Minibinder variants against a hemerythrin domain-containing protein

Target, a hemerythrin domain-containing protein from Gammaproteobacteria (possibly one domain of it): MQIRFIDPATNFSDGIKVIRAYHDHLLEQGQRLLELISAIEAQGVDADRASHLAGLYAYYQRANVLHHQDEERALFPAIIGQDLLIDGMIERLTLDHEEIEESWRVLEIDLKAILECHDVPDQLGVKAARFEKLQREHLIRENEDFLPLLEKRLTPAQRIEMGRVMASIRNH

Starting design, a minibinder of 68 residues: SSREIEEIRKSYIETAELFAELEEKFAAAEKNPDSPESQERIERLEARIKRLAQILRGMAERLEEEAQ

The predicted pose of the binder on its target:
């Protein structure tokens, strides 16, 4: 079964809203990933679980990259260099992105084995838990610490321009 | 103000923890030079460590200024 990526963001008029839409969706998908992986480990792979996994795989193949690009190419440049505290947070968040992307590359190998061969690799649950934990903790840090500071500092014009940059990343 | 000083102190501690994490990654990267990507990773880590050092120095200067 071939499943296409469906972008969580449908309105690019406000870059902060794009970021928050991705956060909500990524948090939800992380819970679904852990539940599906647990079921696969306990009961193996069947057609239904393979179909759901293919959807999650297609989603994560694009969503992490787009989300990190939105932040690194639109959000961070809008505010970096103005406040030492914000600059420190940006460095932490950039490291988070690298660790999340690396953990996905490790997990992705296992997911391909399942989808192509119905082979359930050793350590699947450990790898999925690490990926989900890194992503969830990063998203919480952004939602609770980073975004509230930016919303106080960004002008409406800056939020519109960020949305334009994000749309351009997707060739809109 | 007392609230502003506490925010800077908290941020300093968090940034110092990040600095230590990157130093550890840098040391680990230098021990495993066999990857084609190892040199690029080493250079990126070094640049980020330098930026964090500048950020930490700035925070320390702010804390010293507020203590006077």
């Amino acid at each position: 079964m071939q499943i296409r990526f469906i972008d969580p963001a449908t309105n690019f008029s406000d870059g902060i809203k794009v970021i928050r839409a991705y956060h909500d969706h990524l948090l939800e998908q992380g819970q679904r990933l852990l539940e599906l992986i647990s079921a696969i480990e306990a009961q193996g792979v069947d057609a239904d679980r393979a179909s759901h996994l293919a959807g999650l795989y297609a989603y994560y193949q694009r969503a992490n990259v787009l989300h990190h690009q939105d932040e690194e190419r639109a959000l961070f440049p809008a505010i970096i260099g103005q406040d030492l505290l914000i600059d420190g947070m940006i460095e932490r968040l950039t490291l988070d992105h690298e660790e999340i992307e690396e953990s996905w590359r490790v997990l992705e190998i296992d997911l391909k084995a399942i989808l192509e061969c119905h082979d359930v690799p050793d350590q699947l649950g450990v790898k999925a838990a690490r990926f989900e934990k890194l992503q969830r903790e990063h998203l919480i840090r952004e939602n609770e610490d980073f975004l509230p500071l930016l919303e106080k500092r960004l002008t409406p014009a800056q939020r519109i321009e960020m949305g334009r940059v994000m749309a351009s990343i997707r060739n809109h | 103000s007392s609230r502003e000083i506490e925010e800077i102190r908290k941020s300093y501690i968090e940034t110092a923890e990040l600095f230590a994490e990157l130093e550890e990654k840098f040391a680990a990267a230098e021990k495993n030079p066999d990857s084609p990507e190892s040199q690029e990773r080493i250079e990126r880590l070094e640049a980020r460590i330098k930026r964090l050092a500048q950020i930490l120095r700035g925070m320390a200067e702010r804390l010293e200024e507020e203590a006077q």

The site was a helical stretch of the target, where Leu84, Leu85 and Leu95 lay among the acidic Asp87, Glu91, Glu98 and Glu99, the basic Arg92 and the polar Thr94. The binder met it with two helices, the first contributing Ser11, Leu18, Glu21, Leu22 and Lys25, and the second Arg48, Arg51, Leu52, Ile55 and Met59. All structures and outcomes here were computer predictions, with nothing measured at the bench. Each variant was one binder substitution, made on the best design so far and compared with it.

Variant 1. The substitution p.Lys25Val replaced a helix 1 lysine that rested against target Leu95 and formed a salt bridge with Glu99. It was expected to reduce affinity greatly. No reliable bound arrangement emerged, so new contacts could not be assigned. Valine is short and uncharged, and probably could not replace a side chain that both lay along the leucine and reached the carboxylate.

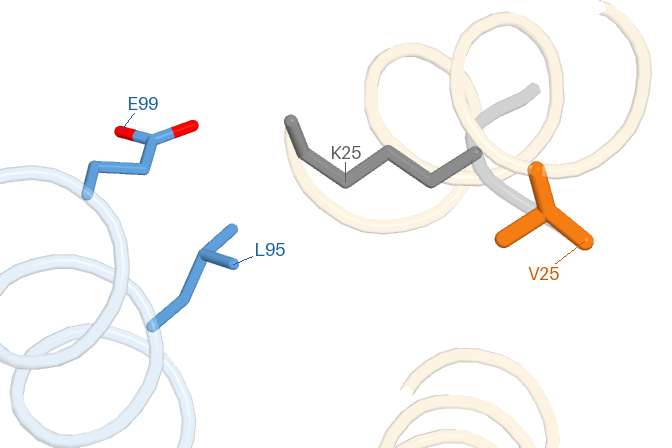
Close-up of p.Lys25Val, laid onto the earlier design's pose beside target Leu95 and Glu99, with the old side chain gray, the new one orange and target residues blue. Here and below, any dashes link polar atoms that lie close in one sampled model; the text goes by what most predictions agree on, which may be fewer bonds.

Variant 2. In p.Glu14Phe, an aromatic ring took the place of a helix 1 glutamate that only grazed target Arg92. This was a poorer predicted binder. Phe14 settled against the target's Met89 and Arg92, but binder Ile55 lost target Leu84 and binder Met59 lost target Leu85. The ring may have made its own contacts at the expense of helix 2.

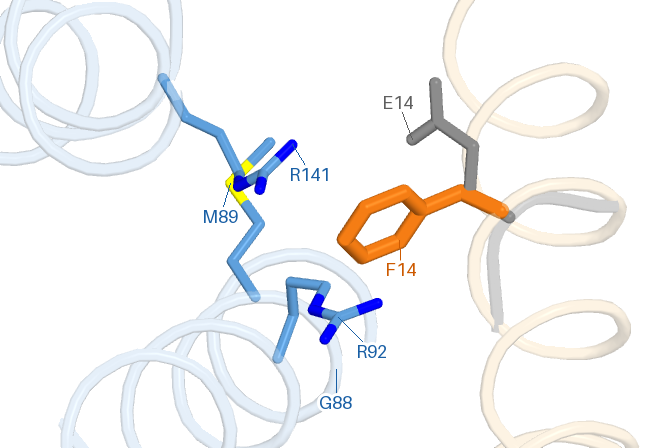
The p.Glu14Phe site with target Gly88, Met89, Arg92 and Arg141.

Variant 3. Arg41, in helix 2, had no persistent contact with the target when p.Arg41Met was tried. The substitution was predicted to be deleterious. Met41 made no lasting contact either, so the contacts did not explain the result, although removing a positive charge could matter at longer range against so acidic a site.

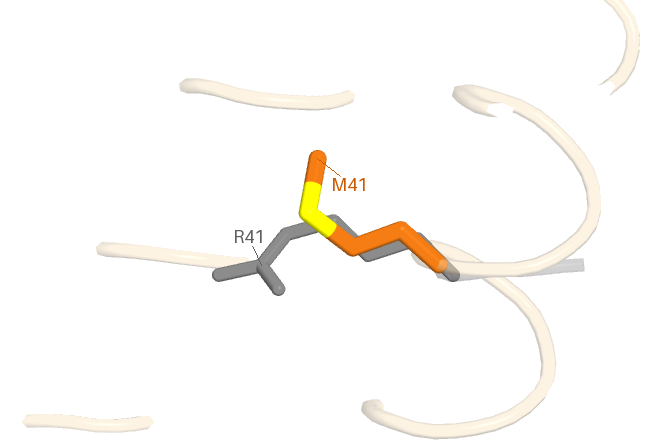
The p.Arg41Met site, with no target residue near enough to draw.

Variant 4. With p.Lys25Trp, the lysine that touched target Leu95 and paired with Glu99 became a large aromatic residue. The variant was a far poorer predicted binder, and its placement on the target was uncertain. Since both a small and a large hydrophobic residue fared badly, the position seemed to depend on lysine's charge and flexible reach.

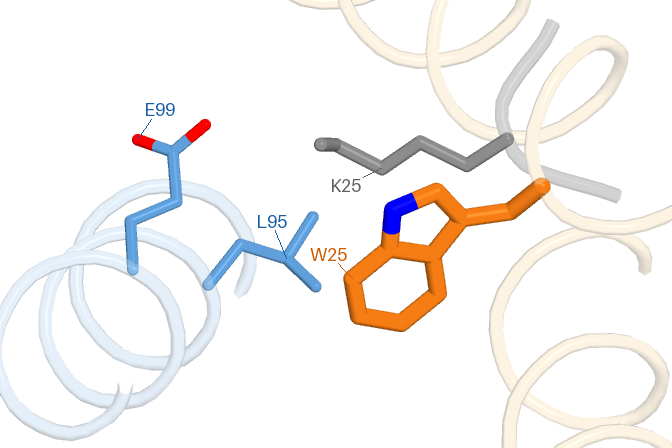
View of p.Lys25Trp with target Leu95 and Glu99.

Variant 5. The helix 2 substitution p.Ile55Met altered a residue that sat against target Leu84 and Asp87. A large reduction in affinity was expected, and the complex could not be modelled with confidence. Methionine is also hydrophobic, but longer, unbranched and more flexible, so isoleucine's compact shape may have been what suited this spot.

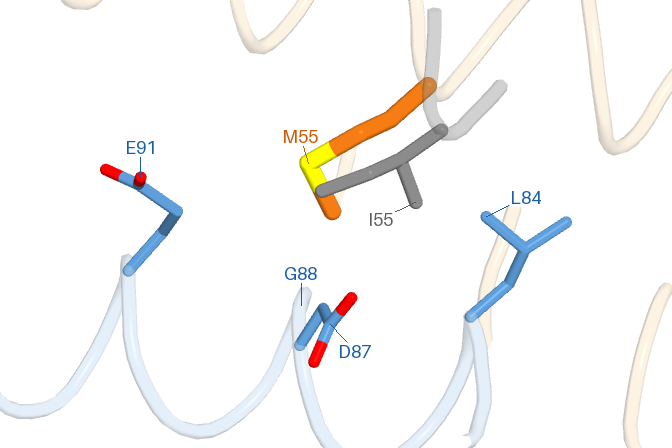
Close-up of p.Ile55Met with target Leu84, Asp87, Gly88 and Glu91.

Variant 6. Ser11, in helix 1, lay against target Leu85, and p.Ser11Asp gave this position a negative charge. The prediction was strongly deleterious, with no dependable binding geometry. A plausible reason was the cost of stripping water from a short, charged side chain pressed against a leucine.

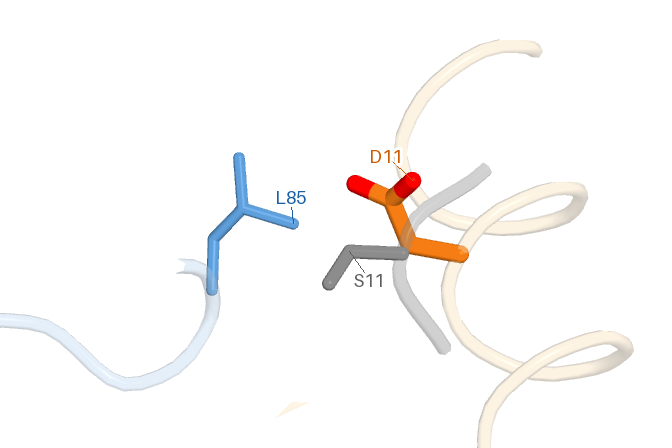
The p.Ser11Asp site beside target Leu85.

Variant 7. At the same serine next to target Leu85, p.Ser11Gln introduced a longer, uncharged amide. It was predicted to be neutral and was not kept. Gln11 touched the target's Leu85 and Met89, and binder Ile8 also reached Leu85, while binder Ile55 lost target Leu84. These changes may have cancelled out. The room for glutamine suggested that aspartate's problem had been charge more than size.

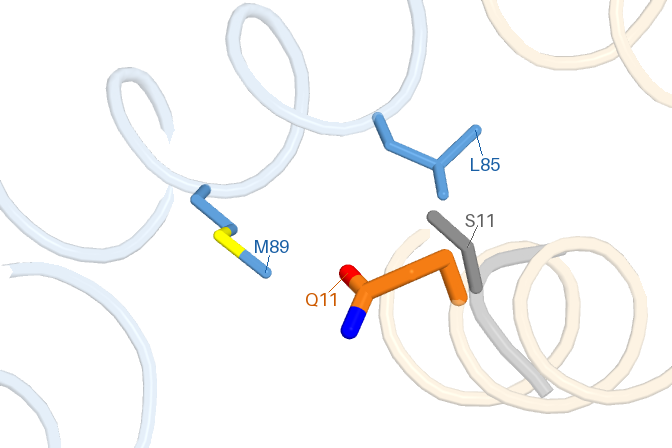
View of p.Ser11Gln with target Leu85 and Met89.

Variant 8. The substitution p.Glu7Leu put a hydrophobic residue early in helix 1, where the glutamate had only brushed target Leu85. Affinity was expected to fall. Leu7 did make fuller contact with Leu85, but binder Arg48 lost its contact with target Thr94. Pairing the leucines apparently did not make up for losing the glutamate or for the shift farther along the interface.

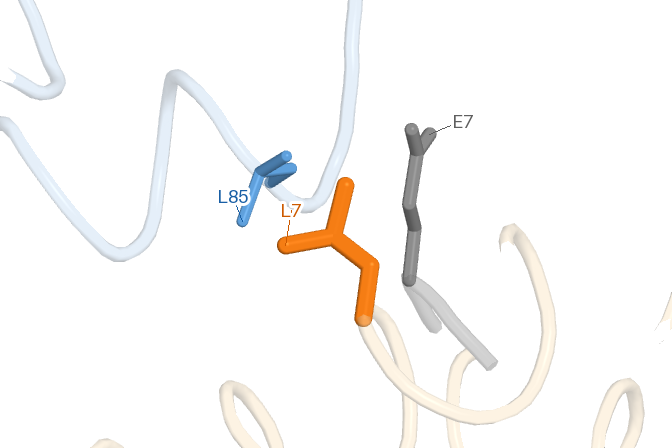
Close-up of p.Glu7Leu beside target Leu85.

Variant 9. In helix 2, p.Arg51Glu reversed the charge of a residue that formed a salt bridge with target Glu91. The result was a much poorer predicted binder. The bridge was gone, and Glu51 lay near the like-charged target Asp87. Binder Ser11 and Met59 also lost target Leu85, and binder Ile55 lost Leu84. Repulsion from the acidic surface probably loosened this whole end of the interface.

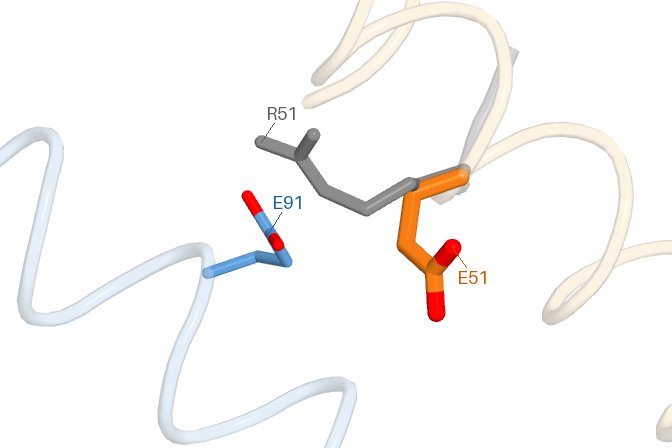
The p.Arg51Glu site with target Glu91.

Variant 10. Binder Glu21, in helix 1, formed a salt bridge with target Arg92 while lying near the like-charged Glu99, and p.Glu21Asp shortened it by a methylene. This was predicted to be deleterious. Asp21 lost the bridge yet stayed close to Glu99, and binder Met59 lost target Leu85. The shorter acid seemed to keep the repulsion without reaching its partner.

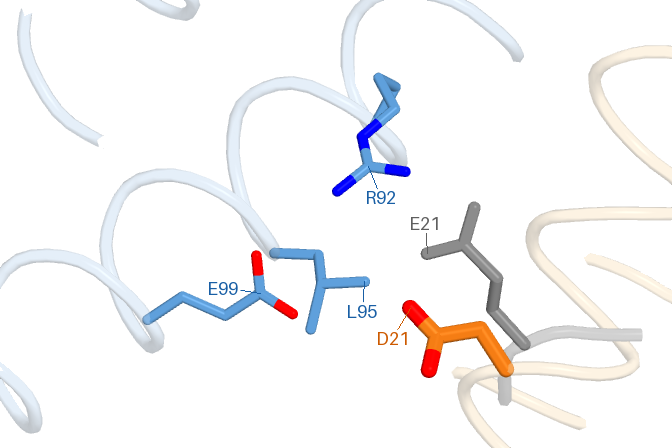
View of p.Glu21Asp with target Arg92, Leu95 and Glu99.

Variant 11. Another charge reversal, p.Glu6Arg, fell on a helix 1 residue with no regular target contact. Expected affinity was essentially unchanged, and the glutamate was retained. Arg6 also stayed clear of the target, which probably explained why its charge mattered so little.

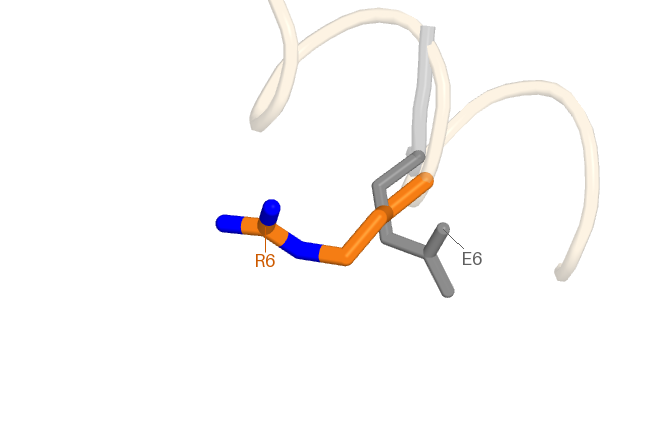
The p.Glu6Arg site, with no target residue in drawing range.

Variant 12. The substitution p.Glu7Ala trimmed the glutamate that skimmed target Leu85 to a methyl group. It gave a poorer predicted binder. Ala7 still only skimmed Leu85. Elsewhere, binder Lys10 gained a salt bridge with target Asp145 and binder Ile55 met Gly88, but the binder's Arg48, Ile55 and Met59 lost the target's Thr94, Leu84 and Leu85, respectively. As both leucine and alanine disturbed distant contacts, Glu7 may have helped position the binder indirectly.

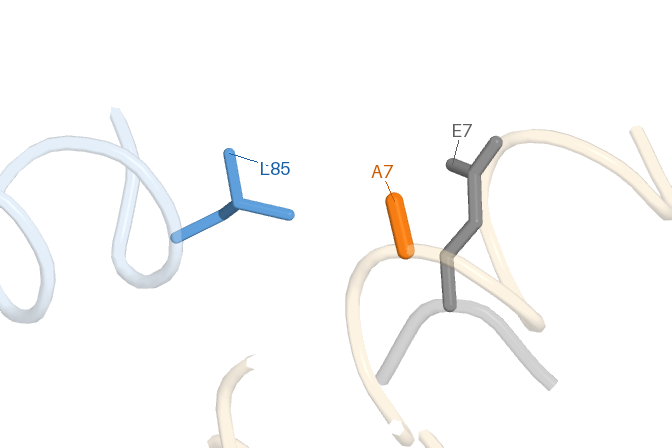
Close-up of p.Glu7Ala beside target Leu85.

Variant 13. With p.Glu17Lys, a helix 1 glutamate in marginal contact with target Arg92 became basic. The prediction was neutral, and the substitution was not adopted. Lys17 stayed just as marginal to Arg92, while binder Lys25 came to lie against target Glu99. Position 17 was probably too peripheral for either charge to count for much.

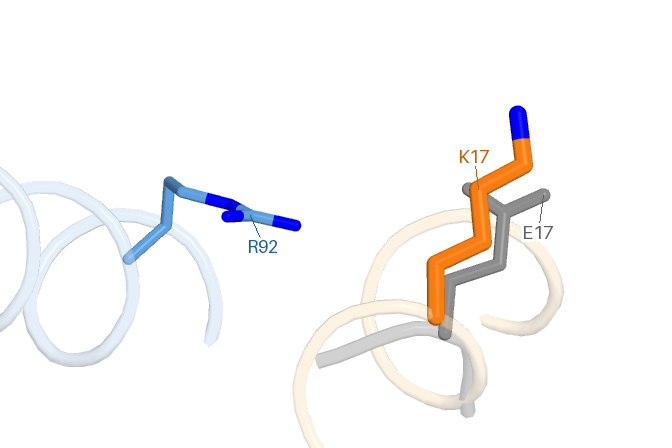
View of p.Glu17Lys with target Arg92.

Variant 14. In p.Leu22Thr, a helix 1 leucine resting on target Leu95 gave way to a smaller, polar residue. This was expected to enhance affinity greatly, and it became the best design so far. Thr22 made only glancing contact with Leu95. Binder Lys25 and Arg51 now lay against their salt-bridge partners, target Glu99 and Glu91, while binder Leu18 lost target Leu95 and binder Arg48 lost its hydrogen bond to the Glu91 backbone. Less bulk may have let the charged pairs settle closer, though the contacts only partly explained so large a gain.

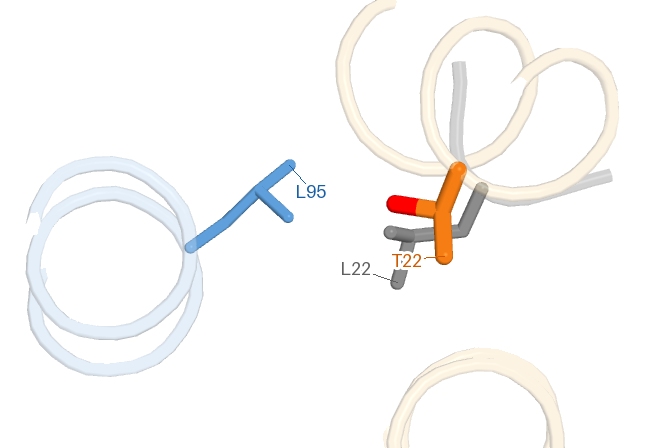
The p.Leu22Thr site beside target Leu95.

Variant 15. On the Thr22 design, p.Arg48Asp replaced a helix 2 arginine that formed salt bridges with target Glu91 and Glu98 and leaned on Leu95. It was predicted to be highly deleterious, and no trustworthy complex was obtained. Aspartate would have put a negative charge between the glutamates while offering little nonpolar surface to the leucine.

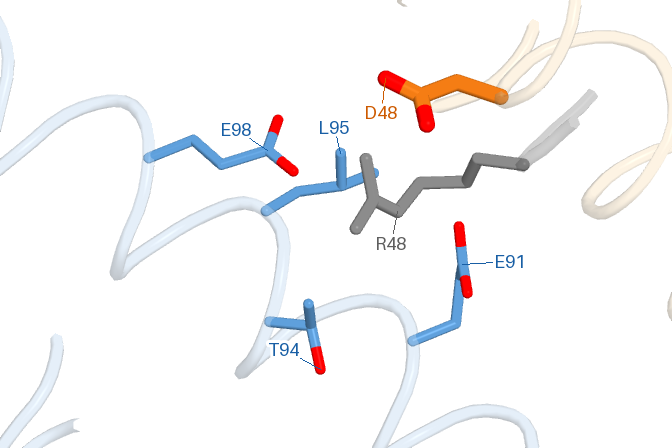
Close-up of p.Arg48Asp with target Glu91, Thr94, Leu95 and Glu98.

Variant 16. Binder Arg51 now both lay against target Glu91 and paired with its charge, and p.Arg51Asn substituted a short, neutral amide. Affinity was expected to drop. Asn51 still touched Glu91 and hydrogen-bonded to it, but the salt bridge was lost. Together with the larger predicted loss for glutamate, this suggested a preference for positive charge here.

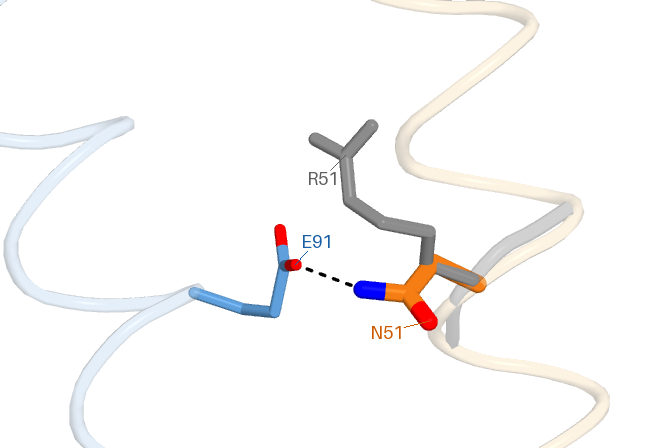
View of p.Arg51Asn with target Glu91.

Variant 17. The substitution p.Arg48Ile exchanged the arginine that bridged target Glu91 and Glu98 and touched Leu95 for a branched hydrophobic residue. This was a better predicted binder and took over as the best design so far, carrying Thr22 with it. Ile48 nestled against target Thr94 and Leu95, and binder Leu18 and Glu21 also gained contact with Leu95. Binder Met59 lost target Leu85, and binder Lys25 came near the like-charged target Arg130. Covering Leu95 seemingly outweighed the lost bridges, so aspartate had probably suffered from more than the absence of a positive charge.

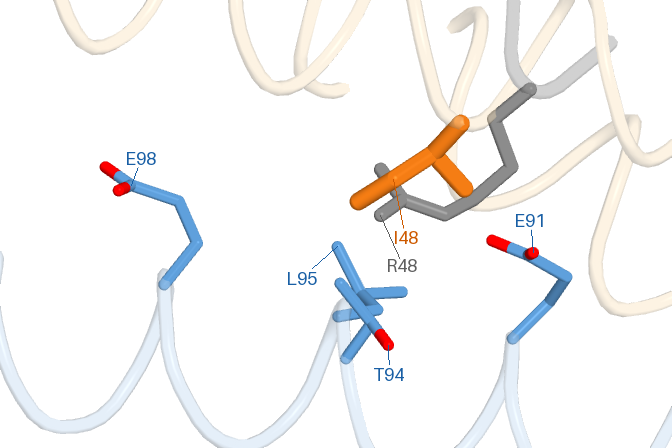
The p.Arg48Ile site with target Glu91, Thr94, Leu95 and Glu98.

Variant 18. In helix 1, p.Arg9Gln removed the charge from a residue that had no sustained target contact. It was predicted to make no appreciable difference and was not carried forward. Gln9 likewise stayed out of the interface, consistent with a position that played little part in recognition.

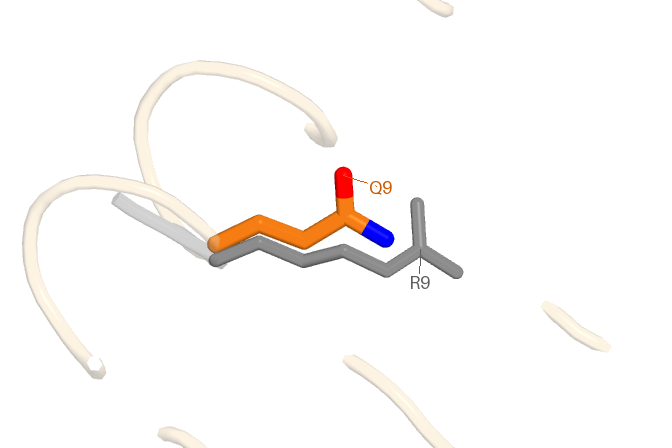
The p.Arg9Gln site, with no target residue close enough to show.

The best design overall was variant 17, which combined p.Leu22Thr and p.Arg48Ile and was a far better predicted binder than the start, with a confidently modelled interface.

Final design: SSREIEEIRKSYIETAELFAETEEKFAAAEKNPDSPESQERIERLEAIIKRLAQILRGMAERLEEEAQ

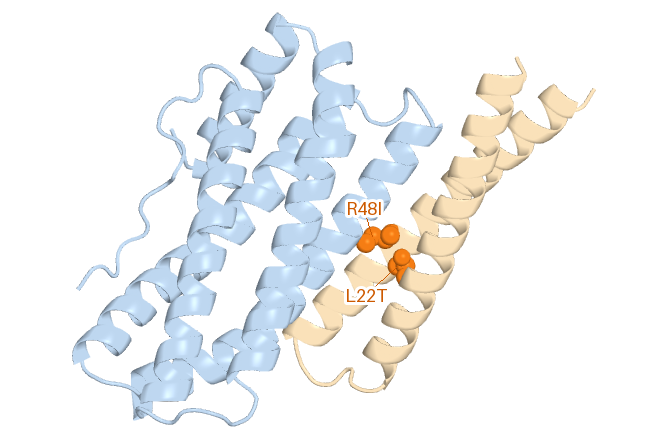
The whole final complex, with the target pale blue, the binder pale orange and the side chains that differed from the start as orange spheres.

In the final model, more of helix 2 engaged the target. Binder Arg41 formed salt bridges with target Glu98 and Glu99, and binder Arg44 with Glu72, Glu98 and Glu101. Binder Glu37 touched target Arg105, which also lay near the like-charged Arg41. These contacts offered a possible, unconfirmed reason for the predicted cost of p.Arg41Met.

Overall, the predictions favored nonpolar cover for target Leu95, from binder Leu18 and Ile48, with the smaller threonine preferred to leucine at position 22. Around that center they favored long, complementary charges: binder Lys25 for target Glu99, Arg51 for Glu91 and Glu21 for Arg92, with Arg41 also retained. Toward target Leu84, Leu85 and Asp87, they favored isoleucine over methionine at binder position 55 and an uncharged serine or glutamine at 11. Binder Leu52 and Met59 contributed contacts but were never varied. The predictions disfavored acids at binder positions 11, 48 and 51, shorter side chains at 21 and 51, and hydrophobic replacements for Lys25, Glu7 or Glu14, even where these added a local contact.